# Shaping a minibinder against DNA polymerase III subunit chi

A tryptophan on a helix of the target, DNA polymerase III subunit chi, offers its broad ring beside a loop bearing leucine and phenylalanine. A 90-residue minibinder lies across this site.

Target sequence: MPSKKEVNFYKIPEANFFKILPKLLESIVARGNKIVLLAANDEQISLLDDLLWVYSQLSFLPHATYKDELREGNPIYITTSEQDNITKANFIAIVAENYIPSNLNNYEKYLFFYNEKILNSTKDKLKKINEMGGVCNFITQDEKGQWIKSGSLL

Starting binder: KKKKKKKKLKKIKAMKKAVNKKLLQLIKDLENDEDPENPEELEAKIEEGEQALKSLILKFLAEFDDDDDEDEVAVLVEQFQTQVYLRFKR

Modelled complex:
Amino acid sequence: MPSKKEVNFYKIPEANFFKILPKLLESIVARGNKIVLLAANDEQISLLDDLLWVYSQLSFLPHATYKDELREGNPIYITTSEQDNITKANFIAIVAENYIPSNLNNYEKYLFFYNEKILNSTKDKLKKINEMGGVCNFITQDEKGQWIKSGSLL
Amino acid sequence: KKKKKKKKLKKIKAMKKAVNKKLLQLIKDLENDEDPENPEELEAKIEEGEQALKSLILKFLAEFDDDDDEDEVAVLVEQFQTQVYLRFKR
């Protein structure tokens, strides 16, 4: 059977994004997956690199950027190009807010993030992802911080 | 206090990067082992690597006067063991 191209849209309030993103990535890696973390530019690479090392004192979330010598052994690689998949990751997490892939063929799962401020542009992105045959899930958090599925972009 | 917290975060980042570098070197050495059929030698290399990582973490944490240092070492060692597992036990 052909592989499904699963796409997740995570609603994360802007104020909580830097607290929640590393925990989500941590859980994905813990399940044995590898991730390309797609940044918009080098400044965002540096910000995410710092974040993933220090978001919790006792956390350990191995990752690399283009600045690291031993990059390929890491479960997370932070880069600005979807094609730069040196770790052979199966997930891509797209932090680059305005990025829309041209197809869904490079990864098993595509993760997008949005908040209330960018809901309209996210709806435009969803339309294009649907045209590519994406199987879209919409995910938000309940009052206890647990991930739950919704039926649509909220 | 803000300056002290920023200095601590810089040290934590430096420690975690050094630990990750040693972890990656261990993984590379184990993948390049010319005698993969010797499980006792493989296990010994993994244990040696884990002890080196534990020693590095302990040196870093010795700079903090925290009564919970033993608990912090145990959590970080468990996370490193998880990373070794994810690379070799899939």

Every structure and outcome here is computed, and none is measured in a lab.

At the start, binder helix 1 meets target W53 through K13, K16, K17 and N20, then runs on toward target L70. Helix 3 follows target loop residues Q57 to P62, and both helices touch target F60. Each step applies swaps to the best design so far.

## Step 1: L24I, E31K, A52L

What do L24I, E31K and A52L do together?

Prediction: Little changes, and the starting design stays. On helix 1, I24 retains leucine's contacts with target L70 and G73 but loses N74. Binder positions 31 and 52 have no lasting contact with the target before or after.

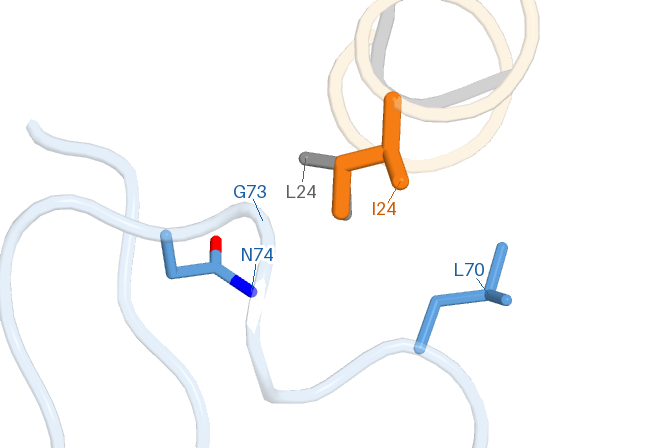
L24I near target L70, G73 and N74, with the old side chain gray, the new one orange and target residues blue. Dashes in these pictures mark polar contacts in a single prediction; the text follows the consensus of the predictions, so the two can differ.

## Step 2: V19M, Q79L, Q83N

How does the binder fare with V19M, Q79L and Q83N?

Prediction: It comes out ahead, and all three swaps carry forward. On helix 3, L79 gives up glutamine's hydrogen bonds to the backbone of target L58 and F60 but still rests against S59 and F60. Binder M19 stays on target F60, N83 stays on F60 and P62, and binder R87 now reaches target P75. A more nonpolar surround may suit the F60 ring, though no swap is tested alone.

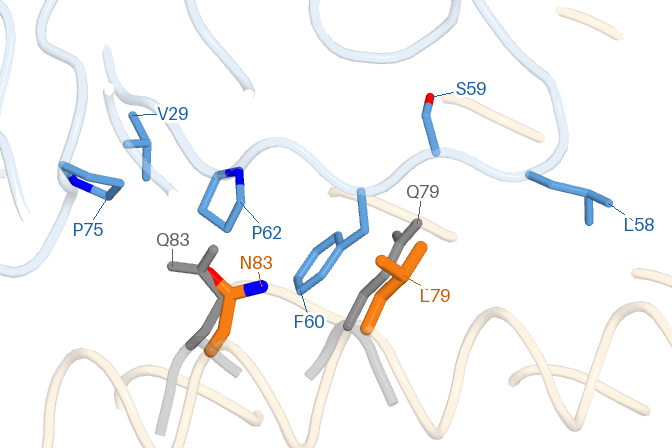
Q79L and Q83N beside target L58, S59, F60 and P62.

## Step 3: N20Y

What happens when N20Y puts an aromatic ring on helix 1?

Prediction: Modelled affinity is much lower, so N20 stays. Like asparagine, tyrosine touches target W53, F60 and P62 and hydrogen-bonds to N74. Elsewhere, the backbone of binder F64 gains a hydrogen bond to target Q57, but E72 loses its bond to that residue, M19 leaves target F60, and L24 leaves target G73. The bulky ring probably fits only by displacing other parts of the interface.

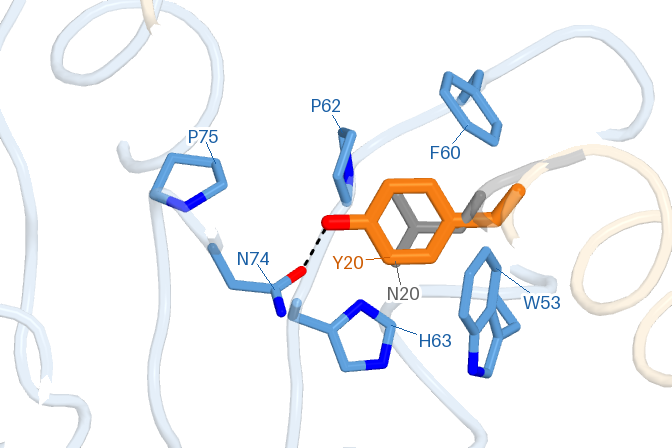
N20Y among target W53, F60, P62 and N74.

## Step 4: Q25K, E47A, E78D

Do Q25K, E47A and E78D make a difference?

Prediction: The designs come out about level, and the swaps are dropped. These positions, one on each binder helix, make no consistent target contact in either form, which may explain why their charge and length matter little here.

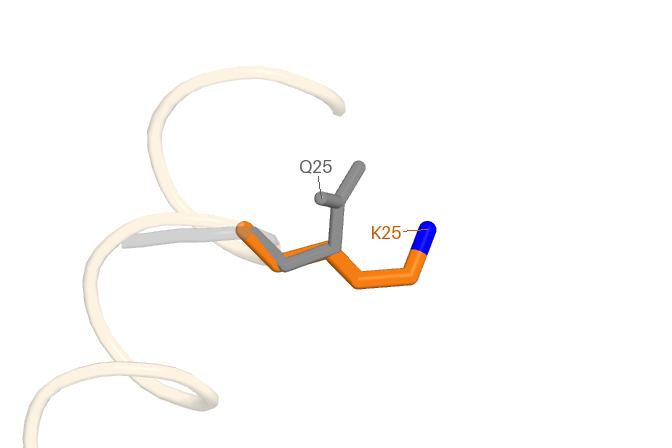
Q25K, with no target residue near enough to draw.

## Step 5: L61M, L79M, L86F

What follows from replacing three leucines through L61M, L79M and L86F?

Prediction: The variant falls behind, and the leucines remain. Binder M79 adds target L58 to its contacts with S59 and F60, while binder L76 loses L58 and N83 loses F60. F86 settles against target G32, whereas leucine grazed V29 and A30. Binder position 61 stays out of steady contact. The new shapes may disturb how helix 3 sits.

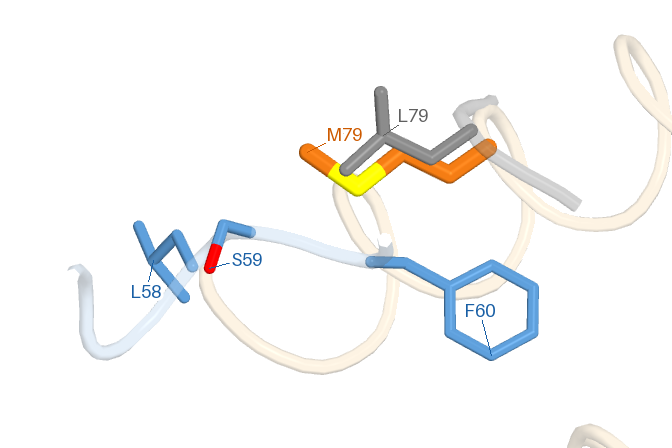
L79M beside target L58, S59 and F60.

## Step 6: L24H, L79M, N83L

How do L24H, L79M and N83L affect the complex?

Prediction: Expected affinity is far lower, and the set is discarded. Previously, binder L24 met target L70 and G73, L79 met S59 and F60, and N83 met F60 and P62. The variant cannot be placed reliably on the target, so there are no new contacts to explain the loss.

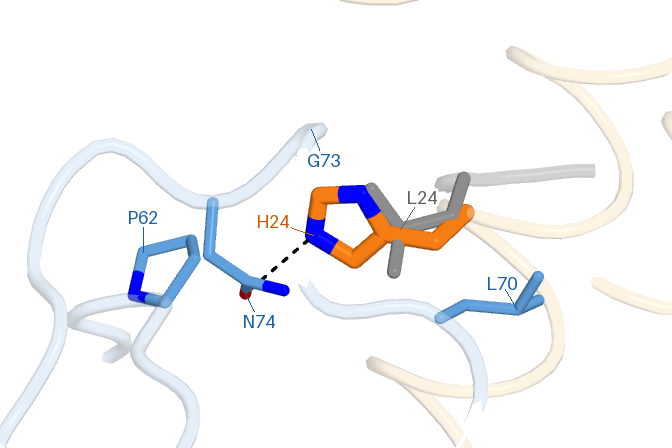
L24H near target P62, L70, G73 and N74.

## Step 7: E72S, L76N, L79T, R87L

What comes of reworking helix 3 with E72S, L76N, L79T and R87L?

Prediction: This version comes out behind and is set aside. S72 loses glutamate's hydrogen bond to target Q57 and its contact with L58, while T79 lets go of target S59 and F60. N76 still touches target L58, but binder V75 no longer does. L87 remains against target P62 and P75 without arginine's hydrogen bond to the G73 backbone. Small polar side chains probably cover the target's L58 to F60 stretch poorly.

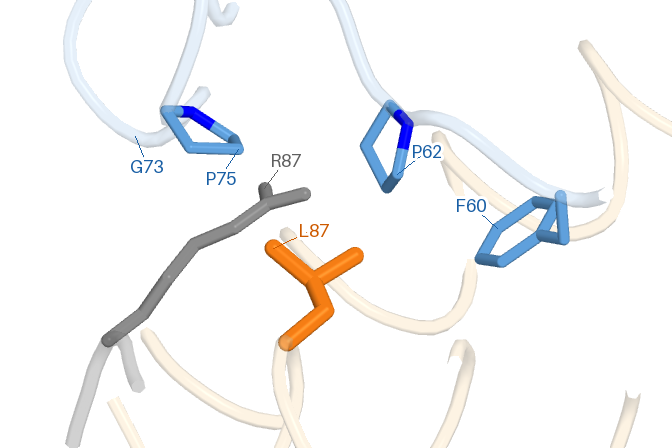
R87L near target F60, P62, G73 and P75, with the old binder overlaid on the new pose.

## Step 8: L76S

What does L76S do by itself?

Prediction: Computed affinity is lower, so L76 is retained. Leucine lies against target L58, which serine only brushes. Binder E72 also loses its hydrogen bond to target Q57, and L79 loses target S59 and F60. The leucine pairing thus appears to steady a longer stretch of helix 3 against the loop.

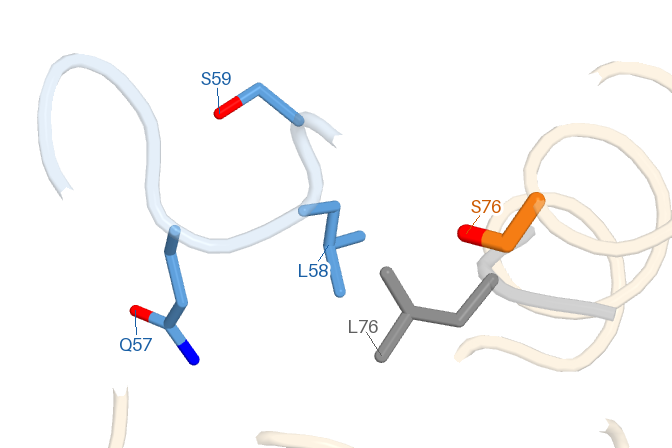
L76S beside target Q57, L58 and S59.

## Step 9: K16E, L76D, L79V

Where do K16E, L76D and L79V leave the design?

Prediction: It finishes far behind, and nothing is kept. No dependable bound arrangement emerges. Binder K16 had rested on target W53 and hydrogen-bonded to S59 and to the backbone of W53, S56, Q57 and S59. Lysine can donate hydrogen bonds to backbone carbonyls, which glutamate would tend to repel. That is a plausible cause, although the binder leucines covering target L58 to F60 change too.

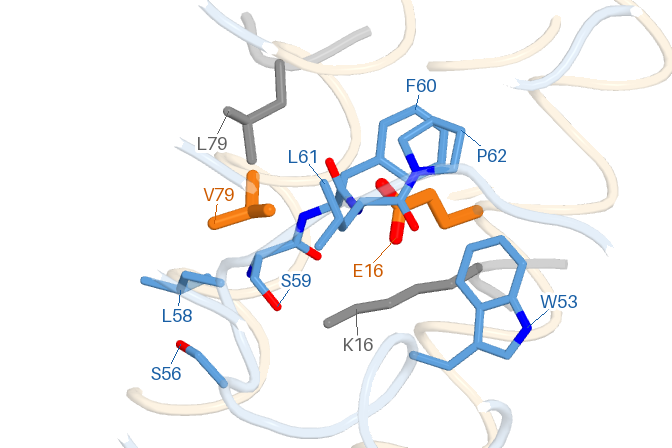
K16E and L79V overlaid on the earlier pose, near target W53, S56, L58, S59 and F60.

## Step 10: K8F, I12L, L24I, D66L

What is the effect of K8F, I12L, L24I and D66L?

Prediction: Modelled affinity is higher, making this the best design so far. On helix 1, F8 lies against target Q57 where lysine made a hydrogen bond, and L12 reaches target V54 as well as Q57. I24 holds target L70 but loses G73. Binder loop position 66 only skims Q57 in either form. Extra nonpolar contact around V54 and Q57 may help, but the credit belongs to the group.

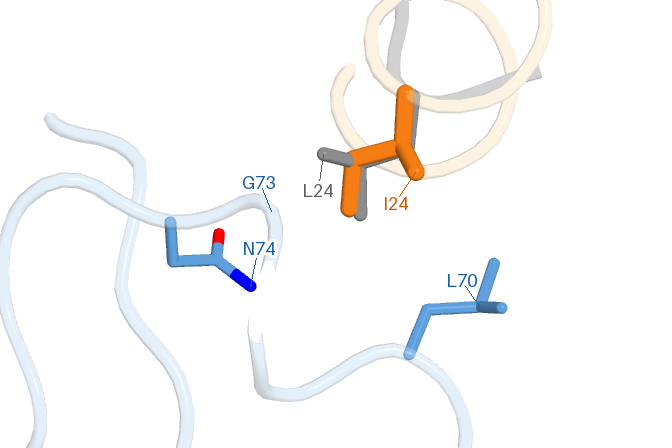
L24I with target L70, G73 and N74.

## Step 11: I24P, K28I, L76Y

How does the interface respond to I24P, K28I and L76Y?

Prediction: The variant trails by a wide margin and is dropped. Binder position 24 loses target L70, and position 28 loses its faint touch there. Y76 keeps target L58 and adds a hydrogen bond to the Q57 backbone. Some contacts appear elsewhere, but binder L9 and L12 leave target V54, and K13 loses a salt bridge with target D49. Proline lacks the backbone hydrogen a helix uses and may distort helix 1, though its effect is not isolated.

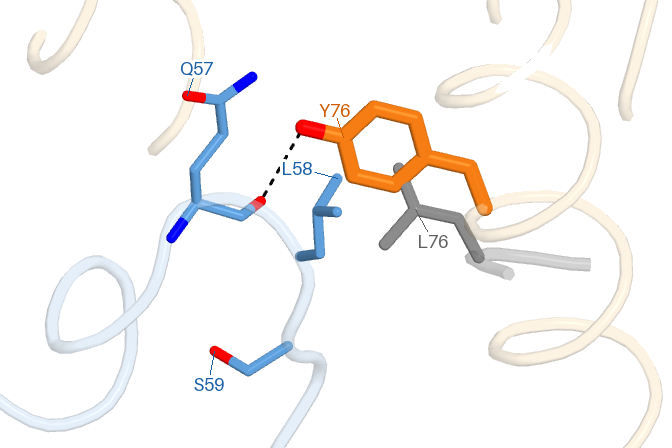
L76Y beside target Q57, L58 and S59.

## Step 12: R87L

What happens with R87L alone?

Prediction: It comes out ahead and is carried forward. Leucine keeps target P75 while giving up arginine's contact with P62 and hydrogen bond to the G73 backbone. Meanwhile, binder N20 gains a hydrogen bond to the backbone of target H63, L23 reaches target P62, and I24 reaches target G73. Binder K17 loses a salt bridge with target D68, and N83 loses target F60.

The shorter nonpolar side chain suits a proline ring and may let helix 1 settle closer. This swap was also in the losing set of step 7, so a group's result can hide a useful member.

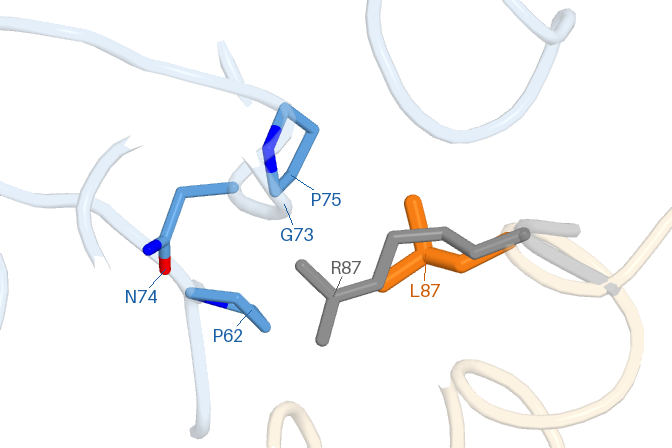
R87L beside target P62, G73, N74 and P75.

## Step 13: Q25K, L53V, L86I

What do Q25K, L53V and L86I bring?

Prediction: Expected affinity is higher, and all three join the best design so far. The contacts do not explain why. Binder I86 meets target V29 and A30 as leucine did, position 25 still only grazes target L70, and position 53 on helix 2 has no lasting target contact.

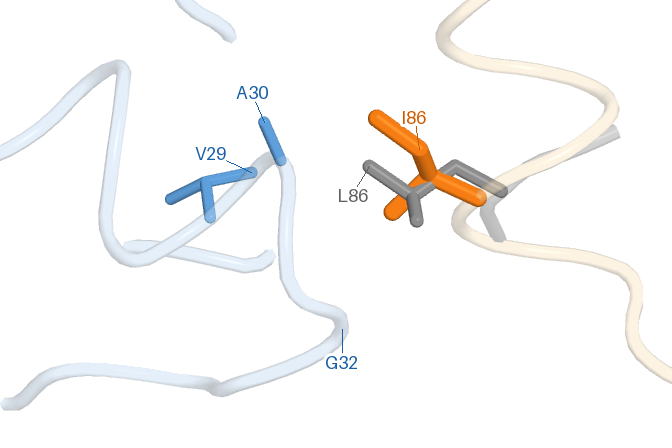
L86I near target V29, A30 and G32.

## Step 14: K16V, K21F, I86M, L87I

How does a design with K16V, K21F, I86M and L87I compare?

Prediction: It lands far behind, so the swaps are left out. Its placement on the target is uncertain. Before, binder K21 brushed target L70, I86 met V29 and A30, and L87 met P75. Valine cannot make the hydrogen bonds that binder K16 gave the target backbone, which makes K16V a reasonable suspect among the four.

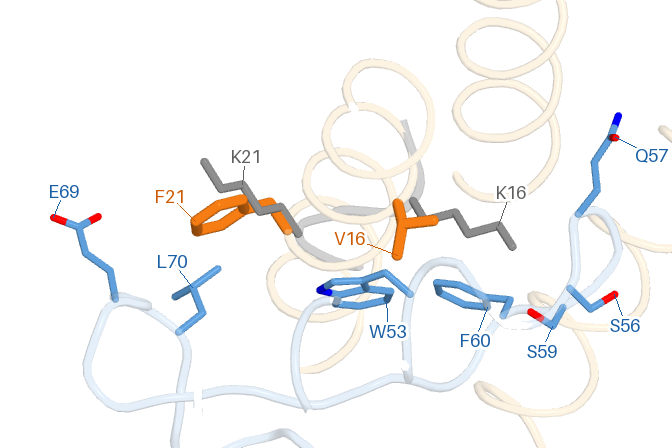
K16V and K21F overlaid on the earlier pose, near target W53, S56, Q57, S59 and L70.

## Step 15: K16I, E72I, L79Y

What results from K16I, E72I and L79Y?

Prediction: Computed affinity is much lower, and the best design so far stands. The variant has no trustworthy bound structure. Isoleucine side chains can replace neither K16's hydrogen bonds to the target backbone nor E72's bond to target Q57, and Y79 may crowd target S59 and F60 where leucine fitted. Every set replacing binder K16 has fared badly, though each includes other swaps.

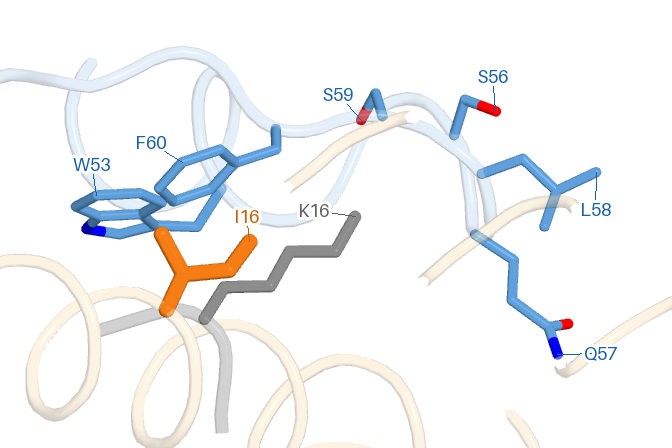
K16I overlaid on the earlier pose, beside target W53 and S56 through F60.

## Step 16: F8L, N20M, L23F, L76H

How do F8L, N20M, L23F and L76H play out?

Prediction: They put the design far behind and are discarded. New contacts cannot be assigned with confidence. Binder N20 had nestled against target W53, F60 and P62, making hydrogen bonds to N74 and the H63 backbone that methionine cannot reproduce. Binder F8 had met target Q57, L23 had met F60 and P62, and L76 had met L58, so the loss may have several sources.

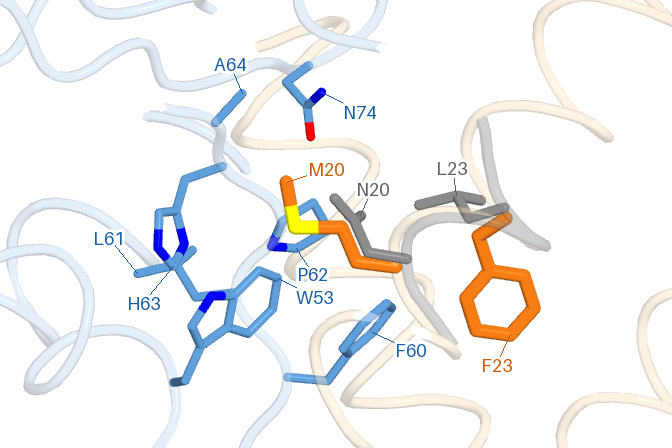
N20M and L23F overlaid on the earlier pose, among target W53, F60, P62, H63 and N74.

## Step 17: F8L, K13R, N20Q, I24L

What about the chemically similar replacements F8L, K13R, N20Q and I24L?

Prediction: Modelled affinity is far lower, and none is adopted. The binder finds no convincing position. Its F8 had touched target Q57, K13 had formed salt bridges with D49 and D50, and I24 had met L70, G73 and N74. Glutamine keeps the amide of binder N20 but is longer. Alongside the tyrosine and methionine results, this suggests limited room there, although only tyrosine is tested alone.

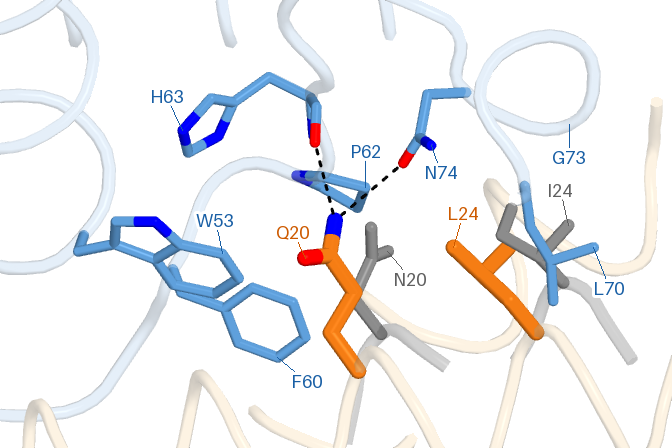
N20Q and I24L near target W53, F60, P62, L70 and N74.

## Step 18: V75I

Does the extra carbon of V75I matter?

Prediction: Expected affinity is about the same, and V75 stays. Both side chains reach target L58 from helix 3, and the larger one finds no new partner.

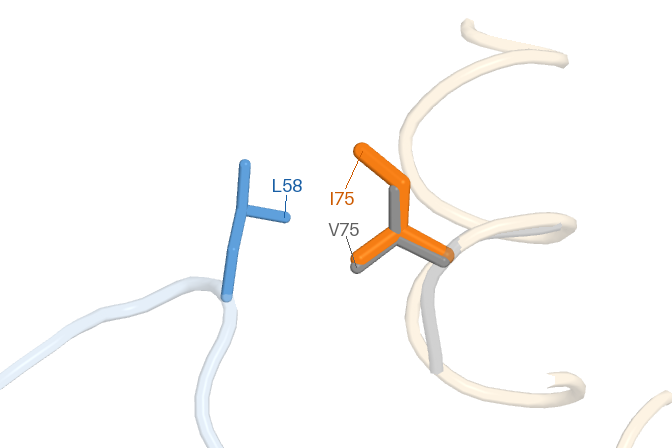
V75I beside target L58.

## The resulting design

The overall best is the design from step 13, which comes out far ahead of the start in the prediction and has a confidently modelled interface. It carries K8F, I12L, V19M, L24I, Q25K, L53V, D66L, Q79L, Q83N, L86I and R87L.

Final binder: KKKKKKKFLKKLKAMKKAMNKKLIKLIKDLENDEDPENPEELEAKIEEGEQAVKSLILKFLAEFDLDDDEDEVAVLVELFQTNVYILFKR

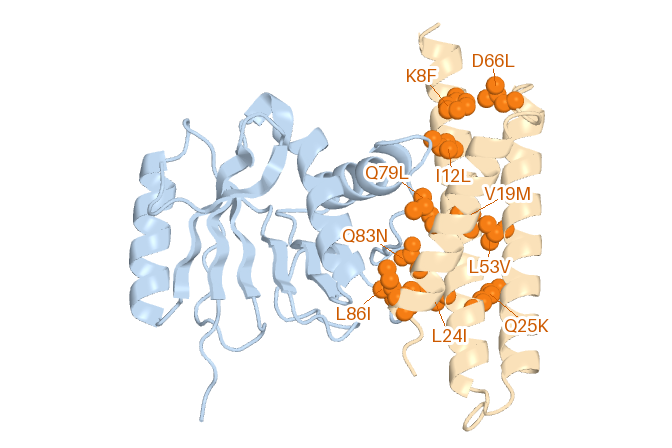
The final complex, with the target pale blue, the binder pale orange and side chains that differ from the start as orange spheres.

## What this target wants from a binder

On binder helix 1, the predictions favor precise polar contacts around target W53: lysine at 13 for target D49 and D50, lysine at 16 for the backbone between W53 and S59, and compact asparagine at 20 for H63 and N74. Nonpolar binder residues flank them, with F8, L9 and L12 toward target Q57 and V54, M19 and L23 on F60, and I24 on L70.

On helix 3, they favor mostly aliphatic side chains: valine or isoleucine at 75 and leucine at 76 for target L58, leucine at 79 for S59 and F60, isoleucine at 86 for V29 and A30, and leucine at 87 for P75. Binder E72 hydrogen-bonds to target Q57, and N83 rests on target P62.

Single swaps argue most directly for leucine at 87, and against a bulky ring at 20 or a small polar residue at 76. On the less specific evidence of grouped swaps, the predictions also disfavor replacing binder K16, lengthening N20, or putting proline at 24.